# Fitting a minibinder to a LacI family transcriptional regulator

This site on a LacI family transcriptional regulator from the Burkholderia cepacia complex posed a mixed chemical problem. Its helices presented alanine, valine and other nonpolar side chains, while a neighbouring loop interspersed leucine, proline and methionine with charged residues and exposed backbone. A binder had to cover the greasy surfaces while leaving the polar groups either a partner or access to water.

The target sequence: MKSKHDHVTSELGGSDLLPMPERPAYMAAPWFAALCVEIQRANVTAVAARMGVSRVNLSLFVHGKGEYRVGGRAKPNLMEARYRRAFKQIVCPHTAAVVEVDDCRVIALRPAPTHNPLQLAHWQCCQRCPYRPK

The starting minibinder, 84 residues long: NLSPRLVKISREFAKEFGKFLNIKEESSDEEIAAEIAWDVIIAPKETEKYVKELSKRVKGGLYEKYKRLKKEFLRIIEEEMRNR

Folding the sequences together gives this model.
């Protein structure tokens, strides 16, 4: 039978040290982890500029402060959209349309579609594209 | 889908620190890795301070484990994001 103070520090229970507080739910999203890595690579200022948001607003968002706190009114959806536009979207050199780079994988990595001249032209452009997914 | 290396280090980190850092081990691999990324990239000073206090109360060299696991996690996630 363990006493409450048996080697006082063997477990956290019963001590005055509490677990770290709960994070806003959006911090568990994979896109948020990717945003964190972009910040690690550069800094909050540079990433905010690329996303078209203020440094202060991005900082509040990534730290879960203000209205982004647990129970706050701000939704992460607009910030997610800004992240995706800045880091996951390109203007396709072939179509001139804004596309998701993840969708380029379907086109670029398939076998050459020699049966369809329009698809083949697109596919050939993808083979030379600087955004070609790996 | 996370690489096996990232999954392994994330699960090891969560096993050692999850109950203290509020990382739910029953969550998906992606969710666990994201929460670790927040701890070590966004809130590194707060997390380190907390683990130092934890290591005074719980035996087992937790601060040294934290430093090793943090370093390895950051190396792996940076390598994997480089090839994006």
């Amino acid at each position: 039978m363990k006493s409450k103070h048996d080697h006082v520090t063997s477990e956290l229970g019963g001590s005055d040290l509490l677990p770290m507080p709960e994070r806003p739910a959006y911090m568990a999203a994979p896109w948020f982890a990717a945003l964190c890595v972009e910040i690690q690579r550069a800094n909050v200022t540079a990433v905010a500029a690329r996303m078209g948001v203020s440094r202060v607003n991005l900082s509040l968002f990534v730290h879960g402060k203000g209205e982004y706190r647990v129970g706050g009114r701000a939704k992460p959806n607009l910030m997610e959209a800004r992240y995706r536009r800045a880091f996951k979207q390109i203007v396709c050199p072939h179509t001139a349309a804004v596309v998701e780079v993840d969708d380029c994988r379907v086109i670029a990595l398939r076998p050459a579609p020699t049966h369809n001249p329009l698809q083949l032209a697109h596919w050939q452009c993808c083979q030379r594209c600087p955004y070609r997914p790996k | 889908n996370l690489s096996p290396r990232l999954v392994k280090i994330s699960r090891e980190f969560a096993k050692e620190f999850g109950k203290f850092l509020n990382i739910k081990e029953e969550s998906s691999d992606e969710e666990i890795a994201a929460e670790i990324a927040w701890d070590v990239i966004i809130a590194p000073k707060e997390t380190e301070k907390y683990v130092k206090e934890l290591s005074k109360r719980v035996k087992g060299g937790l601060y040294e484990k934290y430093k090793r696991l943090k370093k390895e996690f950051l190396r792996i996630i940076e390598e994997e994001m480089r090839n994006r």

All structures and binding changes here came from a computational model and were not measured.

At the start, binder helix 2 lay against the target's helices, with its Trp38 meeting target Arg23, Met27 and Phe32. Helices 1 and 3 engaged the target loop around Met20, and helix 4 reached target Val37 and Arg41. Each candidate was made from, and compared with, the best design so far, called the reference.

## 1. E31I

With E31I in helix 2, the binder was predicted to rank far below the reference. Isoleucine touched target Ala28 just as glutamate had, but binder Glu35 lost its own contact with that alanine. So small a change hardly explained the drop; perhaps the position needed a side chain more comfortable in water.

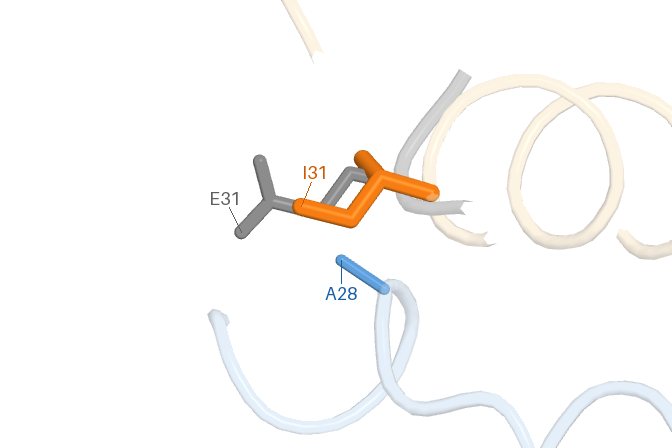
E31I beside target Ala28, with the old side chain in gray, the new one in orange and the target in blue. Each close-up shows one of several predicted models, with close polar atoms joined by dashes; the description keeps to bonds found in a majority of the models.

## 2. I41V

The prediction for I41V, also in helix 2, was strongly affinity-reducing. Binder Ile41 had nestled against target Cys36, Val37 and Gln40. Valine is only a methylene smaller and may have underfilled that space, but the candidate could not be placed reliably, so its contacts remained unknown.

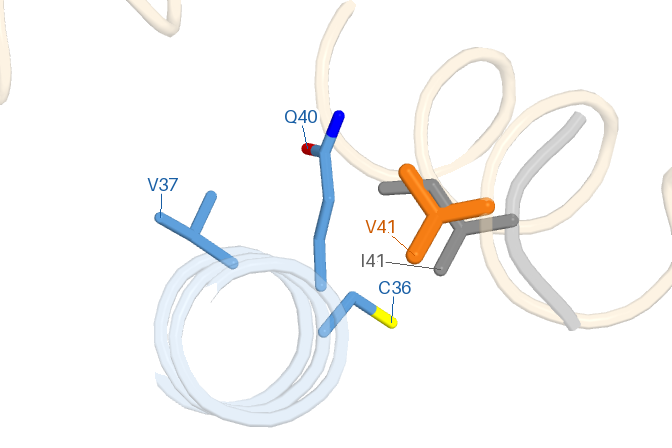
I41V with target Cys36, Val37 and Gln40.

## 3. L74W

Carrying L74W in helix 4, the binder was expected to bind much more weakly than the reference. Leucine had only grazed target Gln40, whereas tryptophan lay against it. Binder Leu21 gained target Met20, but binder Ile41, Phe20 and Arg57 lost target Gln40, Leu12 and Asp16, respectively. The bulky indole may have won its contact by shifting the wider interface.

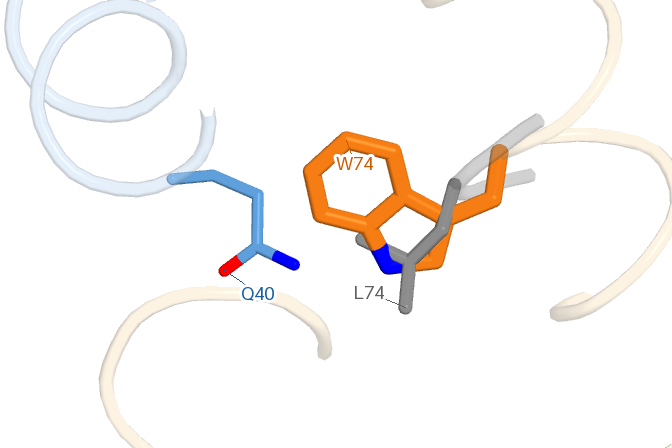
L74W beside target Gln40.

## 4. E53R

Variant E53R was modelled as affinity-preserving, and the reference stayed. Both side chains at this helix 3 position rested on target Leu17. The contact presumably used their aliphatic stems, which would explain its indifference to reversing the charge.

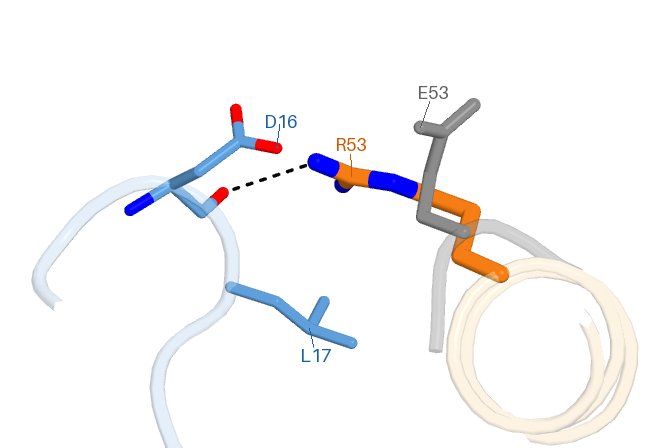
E53R near target Asp16 and Leu17.

## 5. K56R

With K56R in helix 3, predicted binding ranked alongside the reference, which was retained. Neither lysine nor arginine engaged the target consistently. Neighbouring binder Arg57 lost its salt bridge to target Asp16, suggesting that this ion pair contributed little.

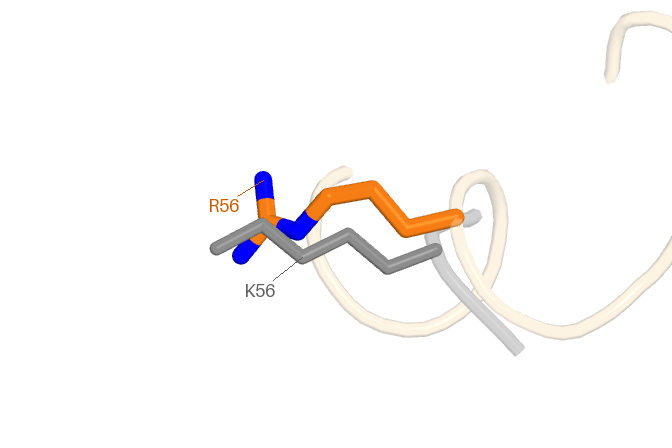
K56R, with no target residue close enough to draw.

## 6. I36T

The computed effect of I36T was affinity-enhancing, and this candidate became the reference. Neither residue at this helix 2 position made a lasting target contact. Elsewhere, binder Leu2 and Ala34 picked up target Ala33, and binder Phe20 reached target Val8. Binder Asn22 gave up a backbone hydrogen bond to target Arg23, and binder Met81 left target Val37. The benefit seemed indirect, perhaps because the smaller, more polar threonine let the helices settle differently.

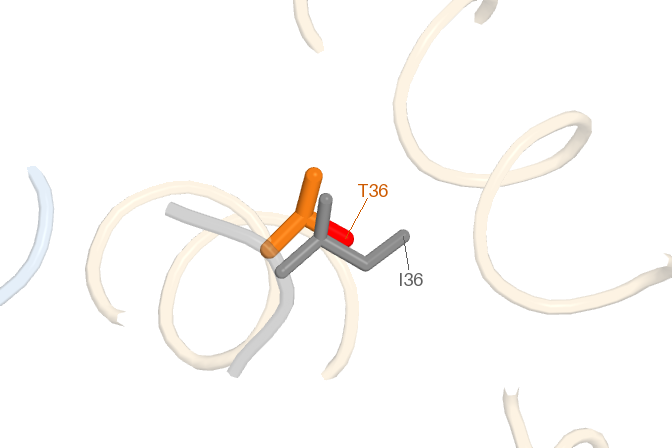
I36T, with no target residue within drawing range.

## 7. L2H

Carrying L2H on top of I36T, the binder was predicted to be far weaker than the reference. Leucine, in the binder's N-terminal loop, had covered target Ala33 and Val37; histidine found no stable partner. Binder Met81 regained target Val37, but binder Ile41, Ile77 and Lys19 lost their packing against target Val37, Gln40 and Glu11, respectively. A polar imidazole apparently suited this nonpolar patch poorly.

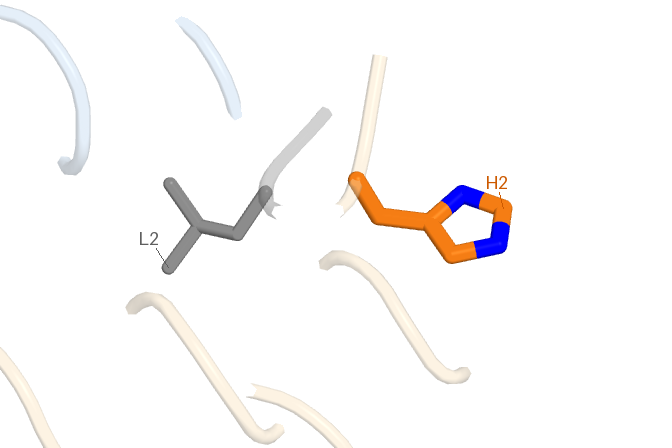
L2H, with the old binder laid onto the new pose and no target residue near enough to draw.

## 8. K24I

Variant K24I was computed to lower affinity. Both residues at this loop position merely brushed target Lys4. Farther away, binder Phe20 lost target Val8 and its main-chain hydrogen bond with target Met20, while binder Glu35 left target Ala28. A β-branched residue may have reshaped the loop enough to disturb that backbone pairing.

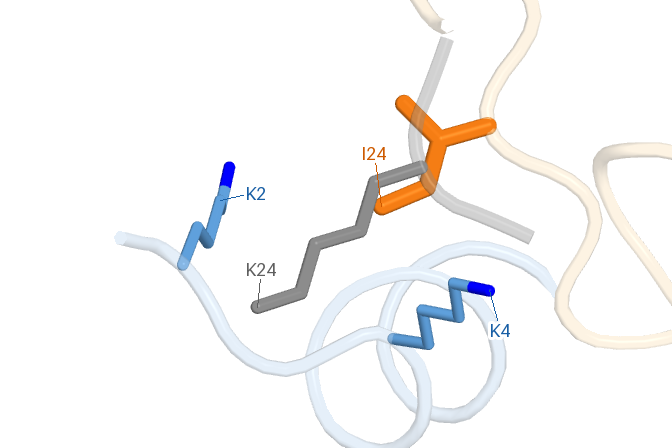
K24I near target Lys2 and Lys4.

## 9. I77V

With I77V in helix 4, the binder ranked below the reference in predicted binding. Isoleucine had sat against target Val37 and Gln40, which valine scarcely reached. A new contact between binder Glu46 and target Met20 did not compensate, suggesting that side-chain length mattered here.

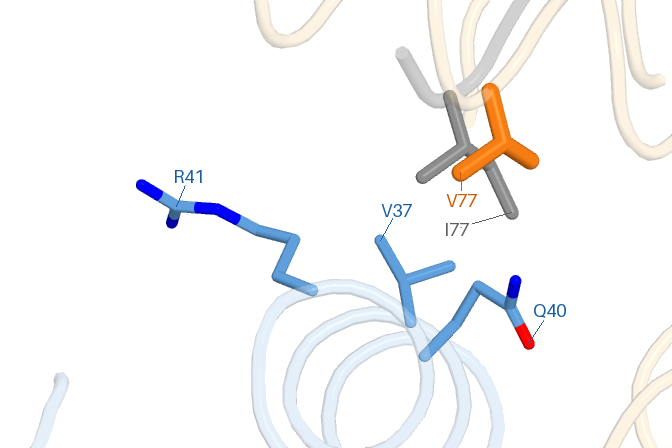
I77V with target Val37, Gln40 and Arg41.

## 10. E80W

For E80W in helix 4, the prediction was a large loss of affinity. Glutamate had made only glancing contact with target Arg41. Tryptophan settled on target Val37, as did binder Met81, while binder Leu2, Ile41 and Ile77 lost target Ala33, Val37 and Gln40, respectively. The new packing appeared to come at the expense of a better arrangement.

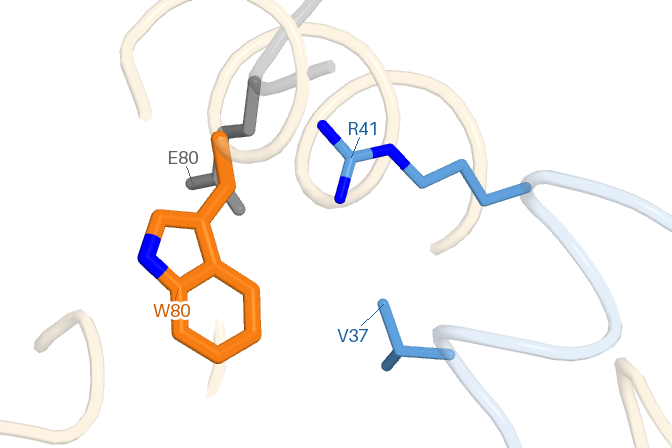
E80W with target Val37 and Arg41.

## 11. R57I

Carrying R57I in helix 3, the binder was expected to bind much like the reference, and the edit was not kept. Isoleucine gave up the salt bridge to target Asp16, held on to target Leu17 and added target Ser15. Binder Asn22 gained target Pro21, while binder Tyr50 lost target Pro19. The ion pair again looked dispensable.

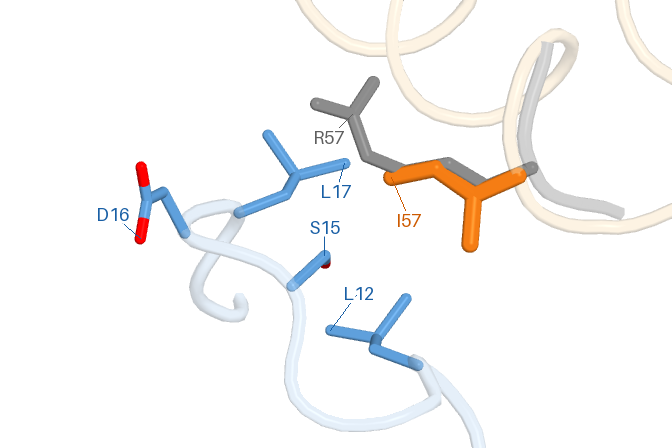
R57I among target Leu12, Ser15, Asp16 and Leu17.

## 12. L2N

Variant L2N was modelled as sharply affinity-lowering. Like histidine, asparagine abandoned leucine's contacts with target Ala33 and Val37. Once more, binder Met81 moved onto target Val37 and binder Ile77 lost target Gln40. Similar results from differently shaped polar residues argued for a hydrophobic side chain here.

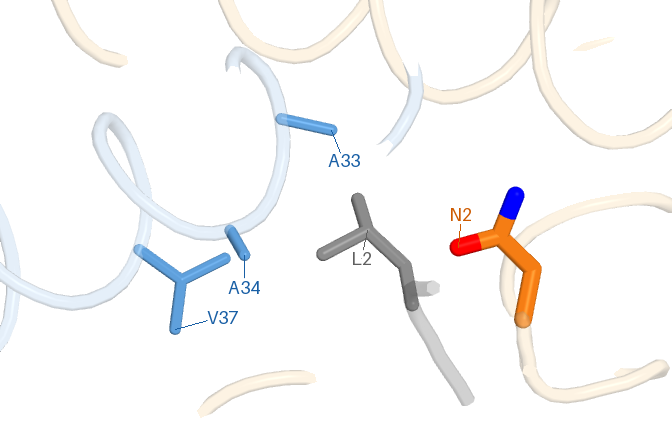
L2N with target Ala33, Ala34 and Val37.

## 13. R84K

With R84K at the C-terminus, the binder was predicted to rank level with the reference, which stayed. Arginine had formed a salt bridge with target Glu38 while sitting near the like charge of target Arg41. Lysine engaged neither, so the lost attraction and relieved repulsion may have cancelled. Binder Glu35 also left target Ala28, without evident cost.

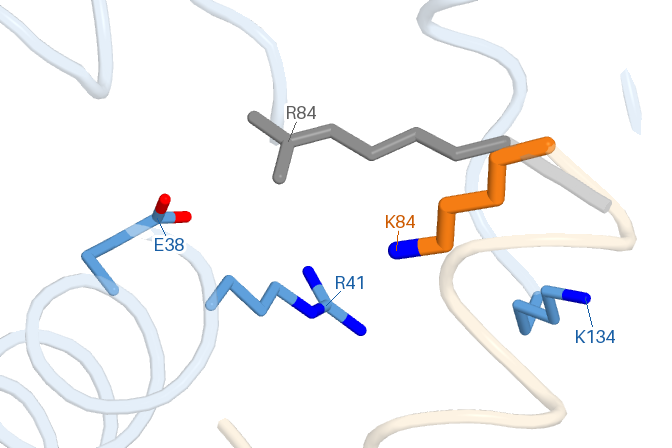
R84K with target Glu38, Arg41 and Lys134.

## 14. Y50I

The modelled effect of Y50I in helix 3 was strongly affinity-reducing. Tyrosine had spread across target Leu17, Leu18, Pro19 and Met20 and hydrogen-bonded to the Leu18 backbone. Isoleucine retained only Met20, presumably for want of the broad ring and its hydroxyl. Helix 1 also loosened, with binder Lys19 losing its packing and salt bridge with target Glu11, and binder Phe20 losing target Val8.

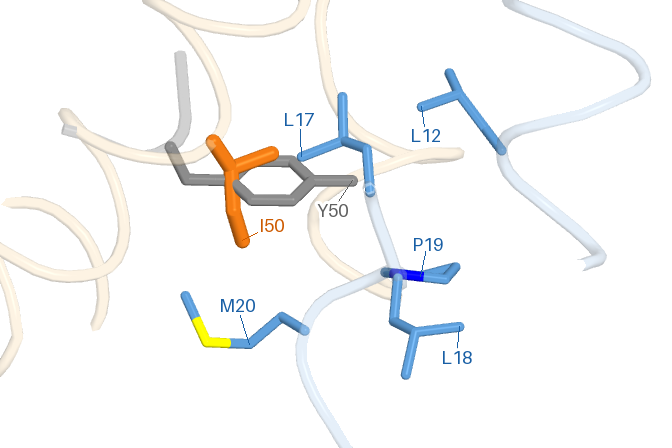
Y50I with target Leu12, Leu17, Leu18, Pro19 and Met20.

## 15. E80N

Carrying E80N, the binder was predicted to bind far more weakly than the reference. Glutamate's faint contact with target Arg41 disappeared, binder Tyr50 lost target Pro19, and binder Ile77 lost target Gln40. Since asparagine and tryptophan both fared badly, bulk alone could not be the cause. Both removed a negative charge near target Arg41 and a good helix former, though the contacts established neither explanation.

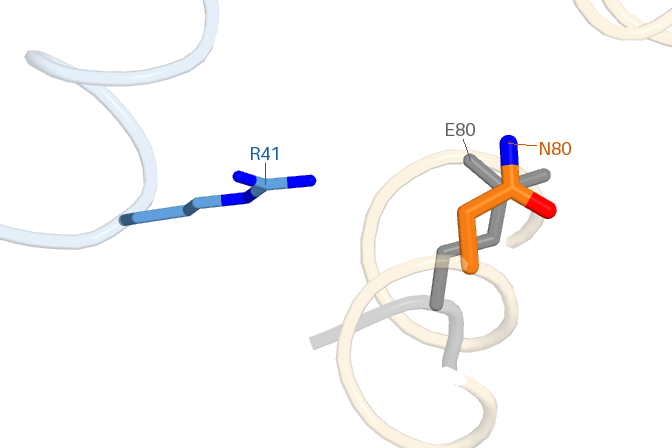
E80N beside target Arg41.

## 16. K19I

Variant K19I in helix 1 was computed to lower affinity greatly. Lysine had lain along target Val8 and Glu11 and formed a salt bridge with the latter. Isoleucine, shorter and uncharged, only skimmed target Pro19. Binder Glu46 gained target Met20, but binder Glu35 and Arg57 lost target Ala28 and Asp16, respectively. Lysine's long stem and charged tip probably both suited this mixed surface.

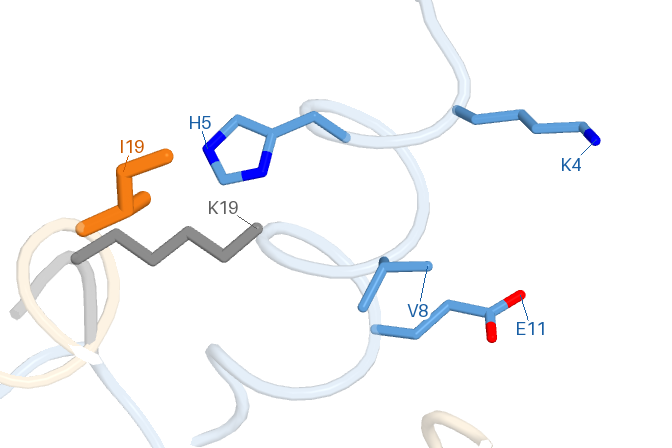
K19I with target Lys4, His5, Val8 and Glu11.

## 17. D39L

With D39L in helix 2, the binder was predicted to rank above the reference and replaced it. Aspartate had formed a salt bridge with target Arg23; leucine instead leaned on target Met20, joined by binder Glu46. Target Arg23 was not stranded: binder Glu35 exchanged a backbone hydrogen bond to it for a salt bridge, and binder Asn22 recovered its backbone hydrogen bond to it. The gain plausibly came from covering the methionine while neighbours satisfied the arginine.

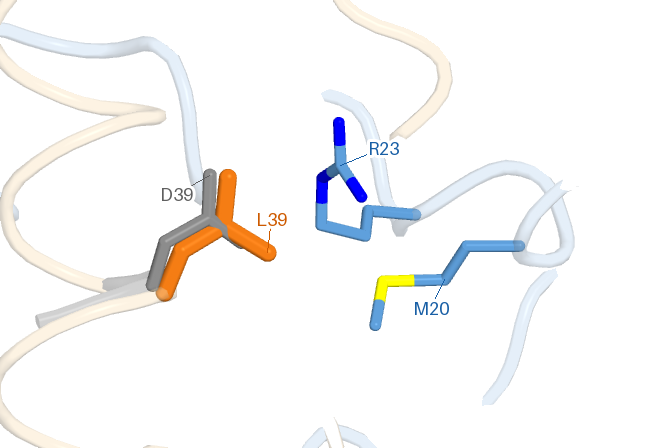
D39L with target Met20 and Arg23.

## The resulting design

The best design carried I36T and D39L. Its predicted binding ranked far above that of the start, and its interface was modelled with confidence.

Its sequence: NLSPRLVKISREFAKEFGKFLNIKEESSDEEIAAETAWLVIIAPKETEKYVKELSKRVKGGLYEKYKRLKKEFLRIIEEEMRNR

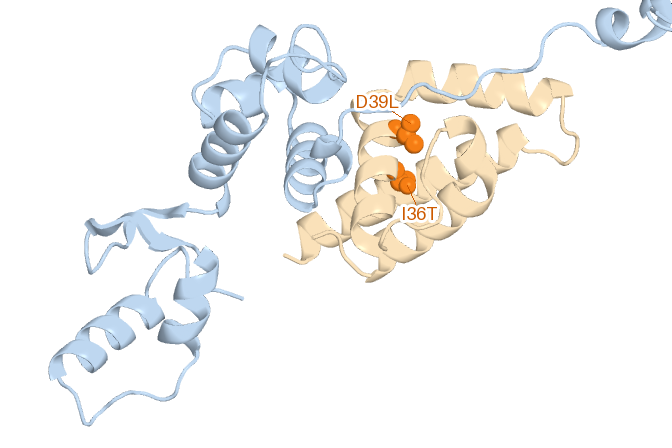
The whole final complex, with the target in pale blue, the binder in pale orange and the side chains changed by I36T and D39L as orange spheres.

## What this target wants from a binder

The predictions favored closely fitted aliphatic side chains along the target helix from Ala33 to Gln40: leucine at binder position 2, and isoleucine over valine at 41 and 77. Binder Trp38 and Ile42 also made extensive contacts, although neither was tested.

Against the target loop, they favored binder Tyr50 for its broad aromatic surface and Leu39 beside target Met20, with binder Glu35 and the backbone around positions 20 to 22 supplying polar partners. Away from that core, they preferred lysine at binder positions 19 and 24, glutamate at 80 and threonine at 36, even though the last three made little or no direct contact. Binder positions 53, 56, 57 and 84 tolerated the replacements tried.

The edits to avoid, by these predictions, were shortening the fitted isoleucines, making Leu2 polar, removing the Tyr50 ring, adding tryptophan at 74 or 80, and replacing the charged residues at 19, 24 or 31 with isoleucine. Trading a charge for a hydrophobic side chain was favored only where the new residue found nonpolar surface and the target's charge found another partner.